# Editing a nanobody against a STAS domain protein

The target was a STAS domain-containing protein from Gammaproteobacteria, possibly one domain of a larger chain. The binder was a 112-residue nanobody.

Target sequence: MVVDIYNIRLPNRFDFSHHKIFNQEIESLFKQSNVKEIHLDFSQVNYLDSSALGMLVLLSKKNEKLFGAKLSIKGAHGSAFEILEIAQMGRLYAFI

Starting nanobody: EVQLVESGGGLVQAGGSLRLSCVASGITSLSKHMAWYRQPPGNERDWVATISDRGTTYADSVKGRFTVSRDNAKNTLYLQMNSLEPEDTATYYCWDRRRGIWGQGTLVTVSS

In silico complex, binder last:
Amino acid sequence: MVVDIYNIRLPNRFDFSHHKIFNQEIESLFKQSNVKEIHLDFSQVNYLDSSALGMLVLLSKKNEKLFGAKLSIKGAHGSAFEILEIAQMGRLYAFI
Amino acid sequence: EVQLVESGGGLVQAGGSLRLSCVASGITSLSKHMAWYRQPPGNERDWVATISDRGTTYADSVKGRFTVSRDNAKNTLYLQMNSLEPEDTATYYCWDRRRGIWGQGTLVTVSS
Repeated sequence: MVVDIYNIRLPNRFDFSHHKIFNQEIESLFKQSNVKEIHLDFSQVNYLDSSALGMLVLLSKKNEKLFGAKLSIKGAHGSAFEILEIAQMGRLYAFI
Repeated sequence: EVQLVESGGGLVQAGGSLRLSCVASGITSLSKHMAWYRQPPGNERDWVATISDRGTTYADSVKGRFTVSRDNAKNTLYLQMNSLEPEDTATYYCWDRRRGIWGQGTLVTVSS
């Protein structure tokens, strides 16, 4: 699949229970070529925890080594956004 | 009840300008984190610009042509759109990030 923007949609609860699905998505992402932007779609996310934050950090590190694509968190709102902001995810991801 | 109402859309020739407004009611102040999105006909809603306490950011497709600003005394968010292109045709929505609410949208049509 050839895309400029790779979109990853996240569930209502983004926590450790989602880690296997997230890792599978990341494996699929890194088999792509010419990915310029990676969007994490948080529009449906109402809850996340520290394991989700760890998964975001891991993705950022893998992207740095492989693509160097622009990273964005799209649609984060409410308390989920507050958690991301407190955790300083804005240093790794642009909030859109 | 908190509501966001966009206005200022319309028909404009390519190369022209429009200023969109988003007025918030039911609140005493706009959220610190506001954004503009747009939905081209038959497509998904795309991010356009964000304004927050850390500044403003823009989608690459609108950088240098669009400017977001706010007037807190009037509870109003603005989008100044210059050098408009037919590809800018869309319904434009304002978004309150912390409240998770959208306005109803205002249609911008750019003719060539």

The site on the target comprised a loop (Gly75, Ala76, His77, Gly78), helical residues (Phe81, Glu82, Glu85) and strand residues (Arg9, Lys74, Phe95, Ile96). Numbering is sequential along each chain and follows no antibody scheme.

All structures and changes in binding were predicted by computation, and none was checked by experiment. Each round edited the best nanobody so far, called the reference.

## Round 1: Arg98→Asp

Carrying Arg98→Asp, the binder formed a weaker predicted interaction than the reference. In CDR3, Arg98 had rested on target Phe81 and formed salt bridges with Glu82 and Glu85. The variant could not be placed reliably, plausibly because those glutamates repelled the aspartate.

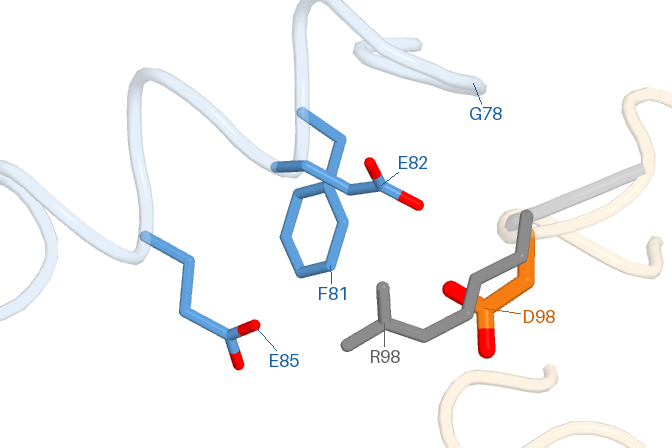
Arg98→Asp overlaid on the reference pose, with the old side chain gray, the new one orange, and target residues including Phe81, Glu82 and Glu85 blue. Dashes in these pictures mark polar contacts in a single prediction; some don't hold up in repeat predictions, and the text doesn't count them.

## Round 2: Thr50→Ser

With Thr50→Ser, predicted binding deteriorated. Thr50, in CDR2, had only grazed target Phe95 and Ile96. The variant had no dependable pose, but losing a methyl group may have removed what little packing this position offered.

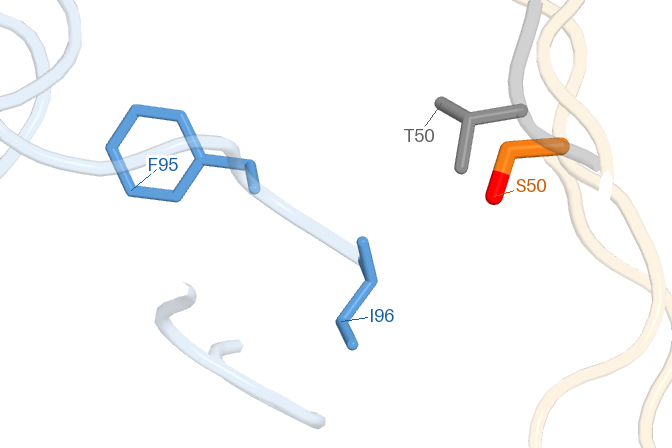
Thr50→Ser beside target Phe95 and Ile96.

## Round 3: His33→Arg

In a word, the prediction for His33→Arg was worse. His33, in CDR1, had lain against target Phe81 and hydrogen-bonded to Glu85. Arginine's charge might suit a glutamate, but its length perhaps fitted less well than the compact ring. No reliable pose emerged to check this.

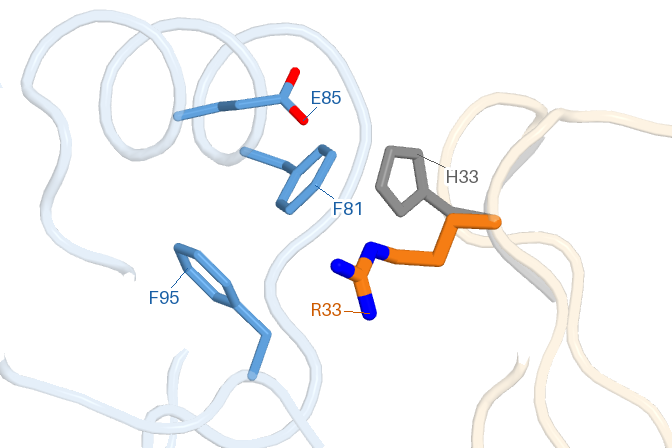
His33→Arg overlaid on the reference pose near target Phe81, Glu85 and Phe95.

## Round 4: His33→Arg + Arg97→Ala

The bottom line on His33→Arg + Arg97→Ala was poorer predicted binding. In CDR3, Arg97 had hydrogen-bonded to the backbone of target Ala76 and Ile96, leaned on Phe81 and made a main-chain hydrogen bond with Gly78. Alanine lacks that reach, but the pose was uncertain and His33→Arg had already hurt alone, so alanine's share remained unknown.

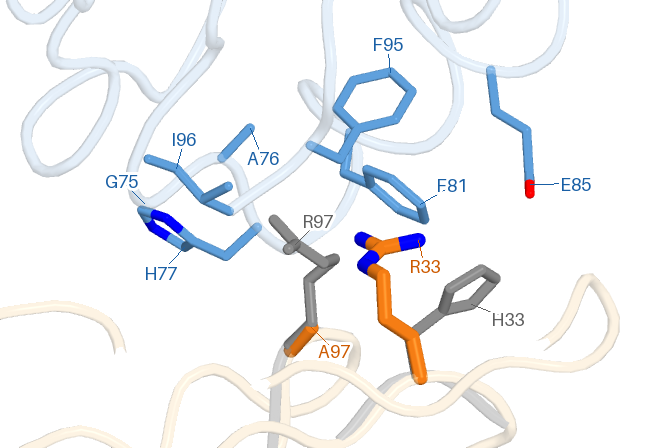
His33→Arg + Arg97→Ala overlaid on the reference pose near target Ala76, Phe81, Glu85 and Ile96.

## Round 5: Arg54→Gly + Gly100→Asn

Arg54→Gly + Gly100→Asn was predicted to bind more tightly, and became the reference. Position 54, in CDR2, had no lasting target contact with either residue. In CDR3, Gly100 had only brushed target His77, whereas Asn100 packed against it. That packing may have helped, although this round did not separate the edits.

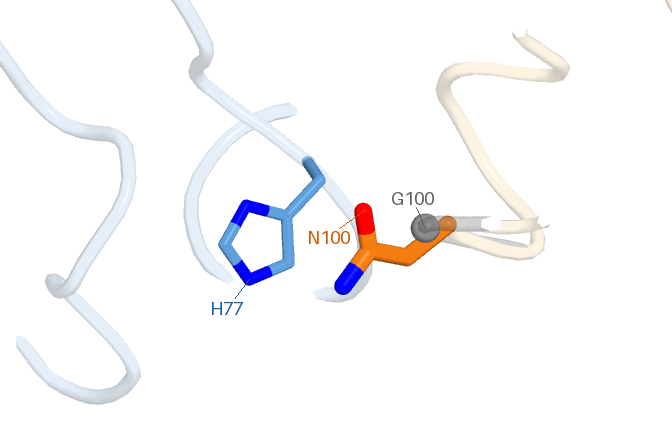
Gly100→Asn beside target His77.

## Round 6: Trp95→Lys

Carrying Trp95→Lys, the binder formed a far weaker predicted interaction. Trp95, in CDR3, had covered target Gly75 and Ala76. Such small residues let a broad ring lie close to the backbone, a fit that flexible, charged lysine probably could not reproduce. The variant's placement was unresolved.

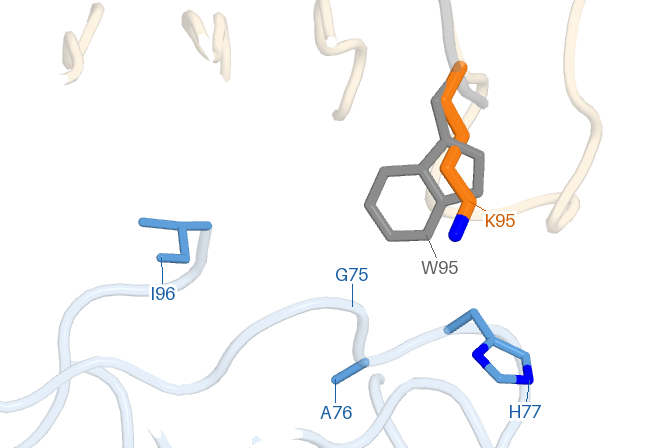
Trp95→Lys overlaid on the reference pose near target Gly75, Ala76 and His77.

## Round 7: Trp95→Ser

With Trp95→Ser, modelled binding deteriorated sharply. No trustworthy pose emerged once the ring over target Gly75 and Ala76 was gone. Since neutral serine also fared badly, the missing ring seemed a better explanation than lysine's charge alone.

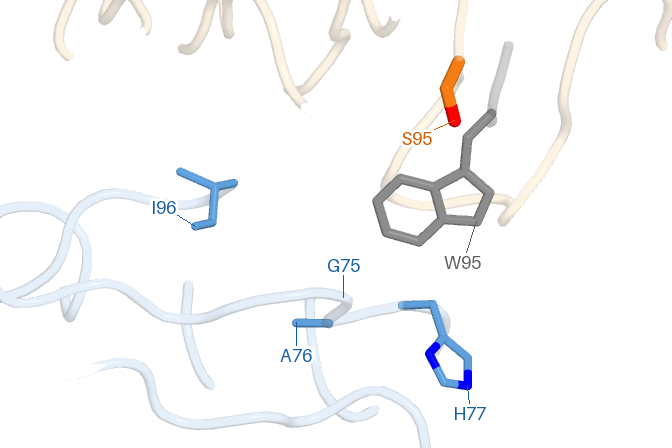
Trp95→Ser beside target Gly75, Ala76 and His77.

## Round 8: Arg98→Tyr

The prediction for Arg98→Tyr was essentially neutral, and the reference kept arginine. Tyrosine preserved the main-chain hydrogen bond with target Gly78 and the contact with Phe81. It also packed against Glu82 and replaced the Glu85 salt bridge with a hydrogen bond. Positive charge therefore appeared dispensable if packing and hydrogen bonding took its place.

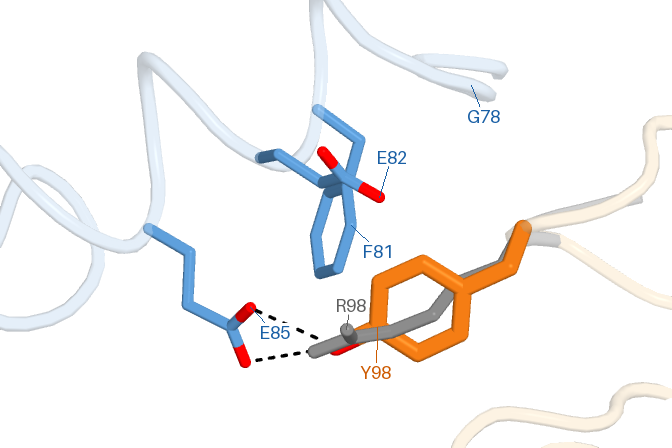
Arg98→Tyr beside target Gly78, Phe81, Glu82 and Glu85.

## Round 9: Arg97→Ser + Arg98→Glu

Arg97→Ser + Arg98→Glu came down to much poorer predicted binding, with no settled pose. Serine was probably too short to bridge target Ala76 and Ile96, while glutamate put an acid where arginine had paired with target Glu85. Either edit could have driven the loss.

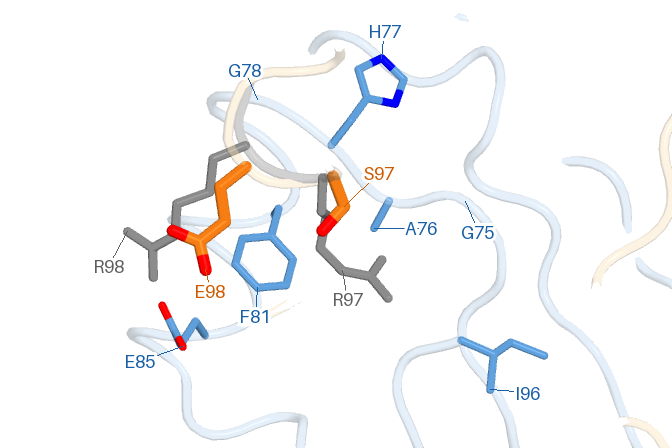
Arg97→Ser + Arg98→Glu beside target Ala76, Phe81, Glu85 and Ile96.

## Round 10: Arg97→Glu

Arg97→Glu was predicted to bind far more loosely than the reference. The variant could not be positioned with confidence. Arginine can donate hydrogen bonds to backbone carbonyls, such as those of target Ala76 and Ile96, whereas charged glutamate cannot, which likely contributed.

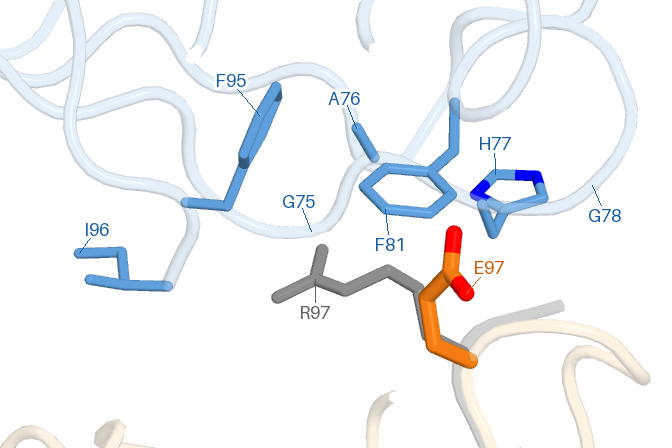
Arg97→Glu overlaid on the reference pose near target Ala76, Phe81 and Ile96.

## Round 11: Thr50→Val

Carrying Thr50→Val, the binder formed a stronger predicted interaction and became the reference. Threonine had skimmed target Phe95 and Ile96, while valine packed against Ile96. Exchanging a hydroxyl for a methyl probably suited this nonpolar patch, consistent with serine's poorer showing. Elsewhere, binder framework residue Asp46 gained a salt bridge with target Lys74.

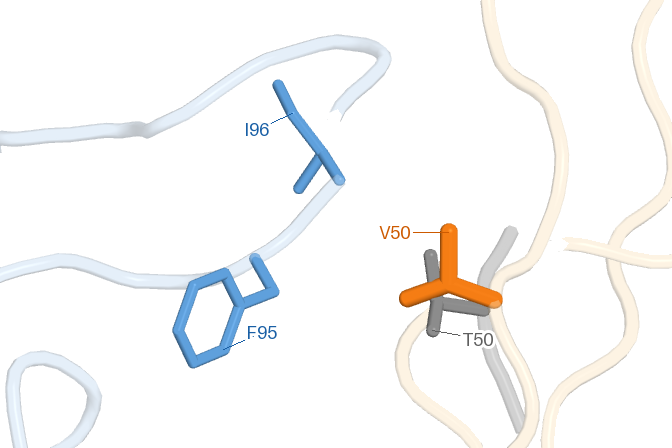
Thr50→Val beside target Phe95 and Ile96.

## Round 12: Arg97→Trp + Arg98→Val

With Arg97→Trp + Arg98→Val, computed binding deteriorated greatly, leaving no credible pose. Tryptophan was unlikely to reproduce the bonds to target Ala76 and Ile96, and valine could not form salt bridges with Glu82 and Glu85. Hydrophobic bulk near target Phe81 apparently did not compensate.

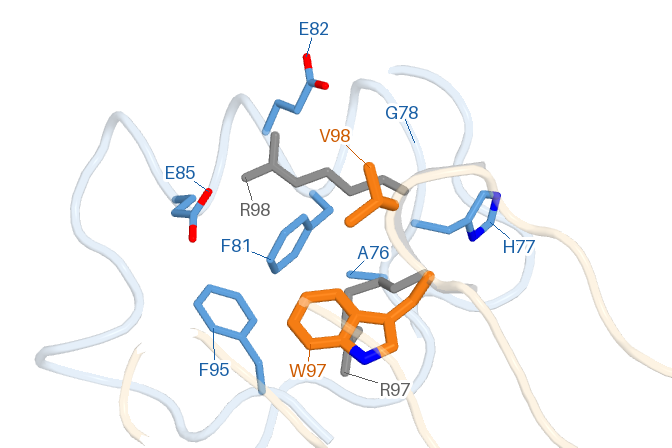
Arg97→Trp + Arg98→Val overlaid on the reference pose near target Ala76, Phe81, Glu82 and Glu85.

## Round 13: Val50→Ile + Arg97→Trp

In short, Val50→Ile + Arg97→Trp was predicted to be far worse. Isoleucine may have crowded target Ile96 where valine had fitted, or tryptophan may have disrupted the bonds to the target backbone. With paired edits and an uncertain pose, isoleucine itself could not be judged.

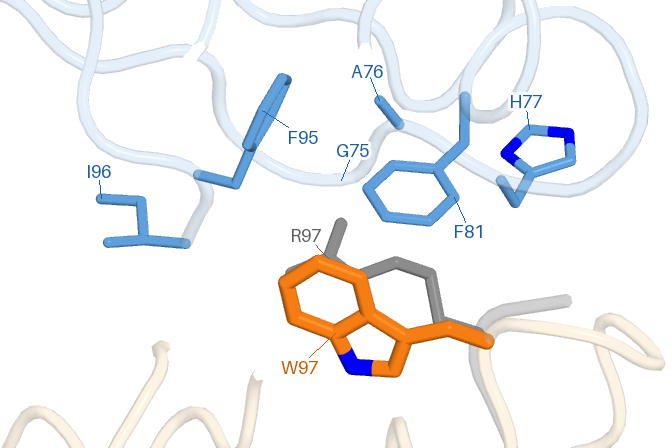
Arg97→Trp overlaid on the reference pose near target Ala76, Phe81 and Ile96.

## Round 14: Trp95→Ser + Arg97→Asn

The upshot of Trp95→Ser + Arg97→Asn was much poorer predicted binding. In the reference, Trp95 had covered target Gly75, Ala76 and His77, and Arg97 had bonded to the same loop. Shortening both presumably removed much of that hold, and no clear pose remained.

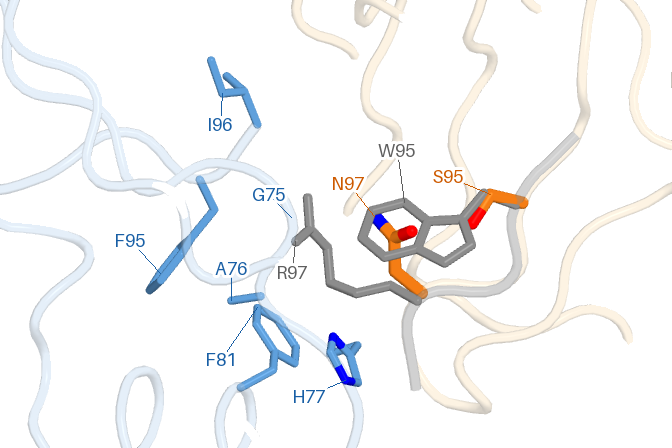
Trp95→Ser + Arg97→Asn overlaid on the reference pose near target Gly75, Ala76, His77 and Phe81.

## Round 15: Arg97→Asn

Arg97→Asn alone was predicted to bind far more loosely, again without a reliable pose. Asparagine can donate hydrogen bonds, but lacks arginine's length and charge. Polarity alone seemed insufficient to link target Ala76 and Ile96 while lying against Phe81.

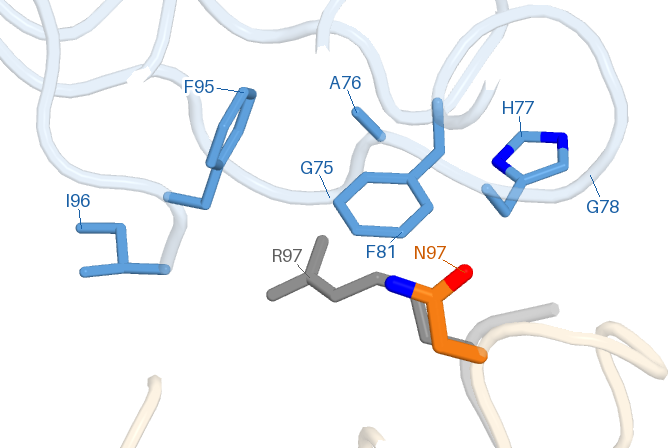
Arg97→Asn overlaid on the reference pose near target Ala76, Phe81 and Ile96.

## Round 16: Arg98→Asp + Asn100→Ser

Carrying Arg98→Asp + Asn100→Ser, the binder formed a much weaker predicted interaction. Aspartate, already unfavorable alone, replaced the partner of target Glu82 and Glu85, and serine may have offered target His77 less surface than asparagine. Both the pose and serine's contribution stayed uncertain.

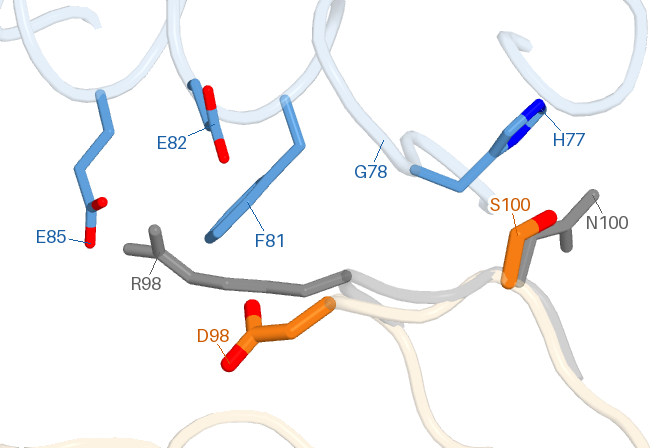
Arg98→Asp + Asn100→Ser overlaid on the reference pose near target His77, Glu82 and Glu85.

## Round 17: Arg97→His + Arg98→Tyr

With Arg97→His + Arg98→Tyr, predicted binding fell steeply, and no convincing pose was found. Tyrosine had been tolerated in an earlier reference, so suspicion fell on histidine, which probably could not span target Ala76 and Ile96 as arginine had.

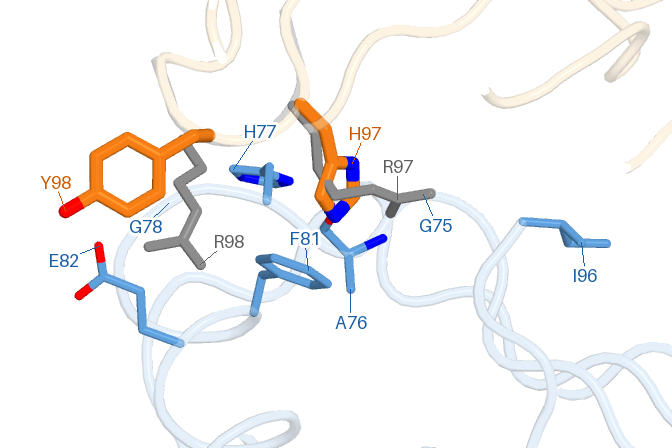
Arg97→His + Arg98→Tyr overlaid on the reference pose near target Ala76, Phe81, Glu82 and Ile96.

## Round 18: Gly54→Arg

In a word, the prediction for Gly54→Arg was better, and this return to the starting residue became the reference. Neither residue contacted the target steadily, so direct contacts did not explain the gain. Elsewhere, binder Arg98 regained its main-chain hydrogen bond with target Gly78, and binder Asp60 no longer sat near the like-charged target Glu37. The result also hinted that Gly100→Asn had been the useful half of round 5.

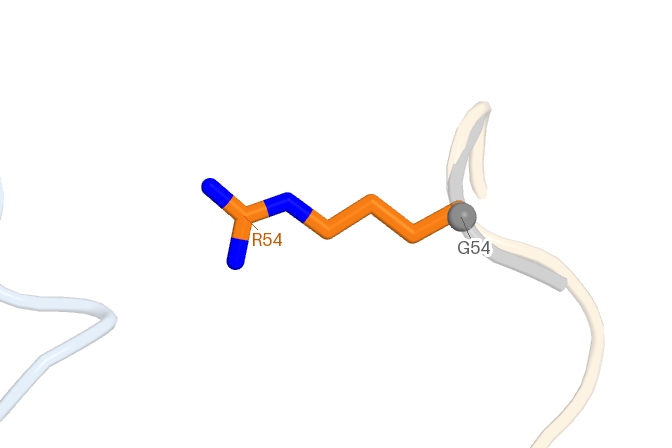
Gly54→Arg, with no target residue close enough to be drawn.

## Round 19: Asn100→Gln

The bottom line on Asn100→Gln was much poorer predicted binding, so asparagine stayed. Glutamine kept the contact with target His77 and added Gly78, while binder Trp95 also reached His77. However, binder Arg98 lost its main-chain bond to target Gly78, and binder Asp60 again approached target Glu37. The longer side chain may have shifted the interface, although these changes hardly explained so large a loss.

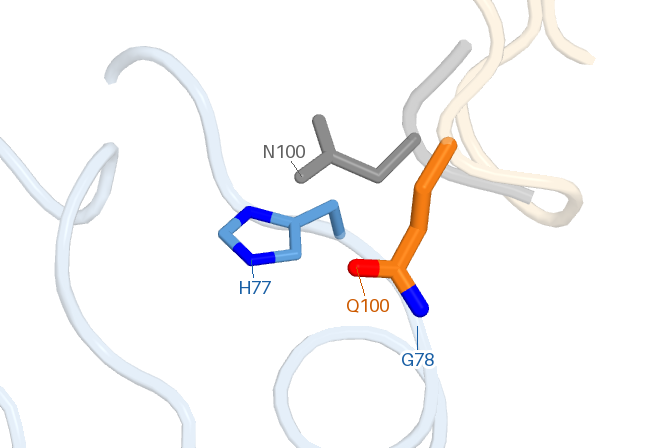
Asn100→Gln beside target His77 and Gly78.

## The final design

The best design came from round 18 and differed from the start only by Thr50→Val + Gly100→Asn. Its predicted binding was far better than the starting nanobody's, with moderate confidence in the modelled interface.

Final nanobody: EVQLVESGGGLVQAGGSLRLSCVASGITSLSKHMAWYRQPPGNERDWVAVISDRGTTYADSVKGRFTVSRDNAKNTLYLQMNSLEPEDTATYYCWDRRRNIWGQGTLVTVSS

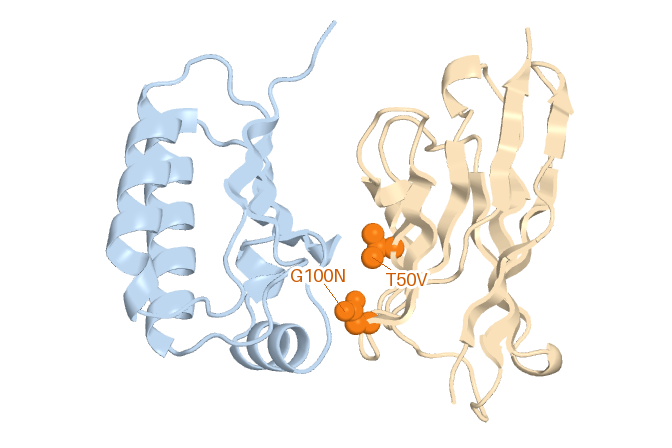
The final complex, with the target pale blue, the binder pale orange, and side chains differing from the start as orange spheres.

## What this target wants from a binder

The predictions favored an interface built around CDR3. Binder Trp95 supplied a broad ring over target Gly75 and Ala76, and binder Arg97 supplied a long hydrogen-bond donor for the backbone of target Ala76 and Ile96. Every variant replacing either fared worse. Binder position 98 accepted arginine or tyrosine, both able to pack against target Phe81 and bond with Glu85.

Around this core, the predictions favored small, nonpolar valine at binder position 50 against target Ile96, and asparagine at 100 against target His77. Arginine was preferred to glycine at 54 despite making no steady contact. Binder His33 rested on target Phe81, while framework residues Asp46 and Trp47, never edited, met target Lys74 and Ile96 respectively.

The changes to avoid, by these predictions, were acids at binder positions 97 and 98, a shorter side chain at 97, loss of the ring at 95, arginine at 33, serine at 50 and glutamine at 100.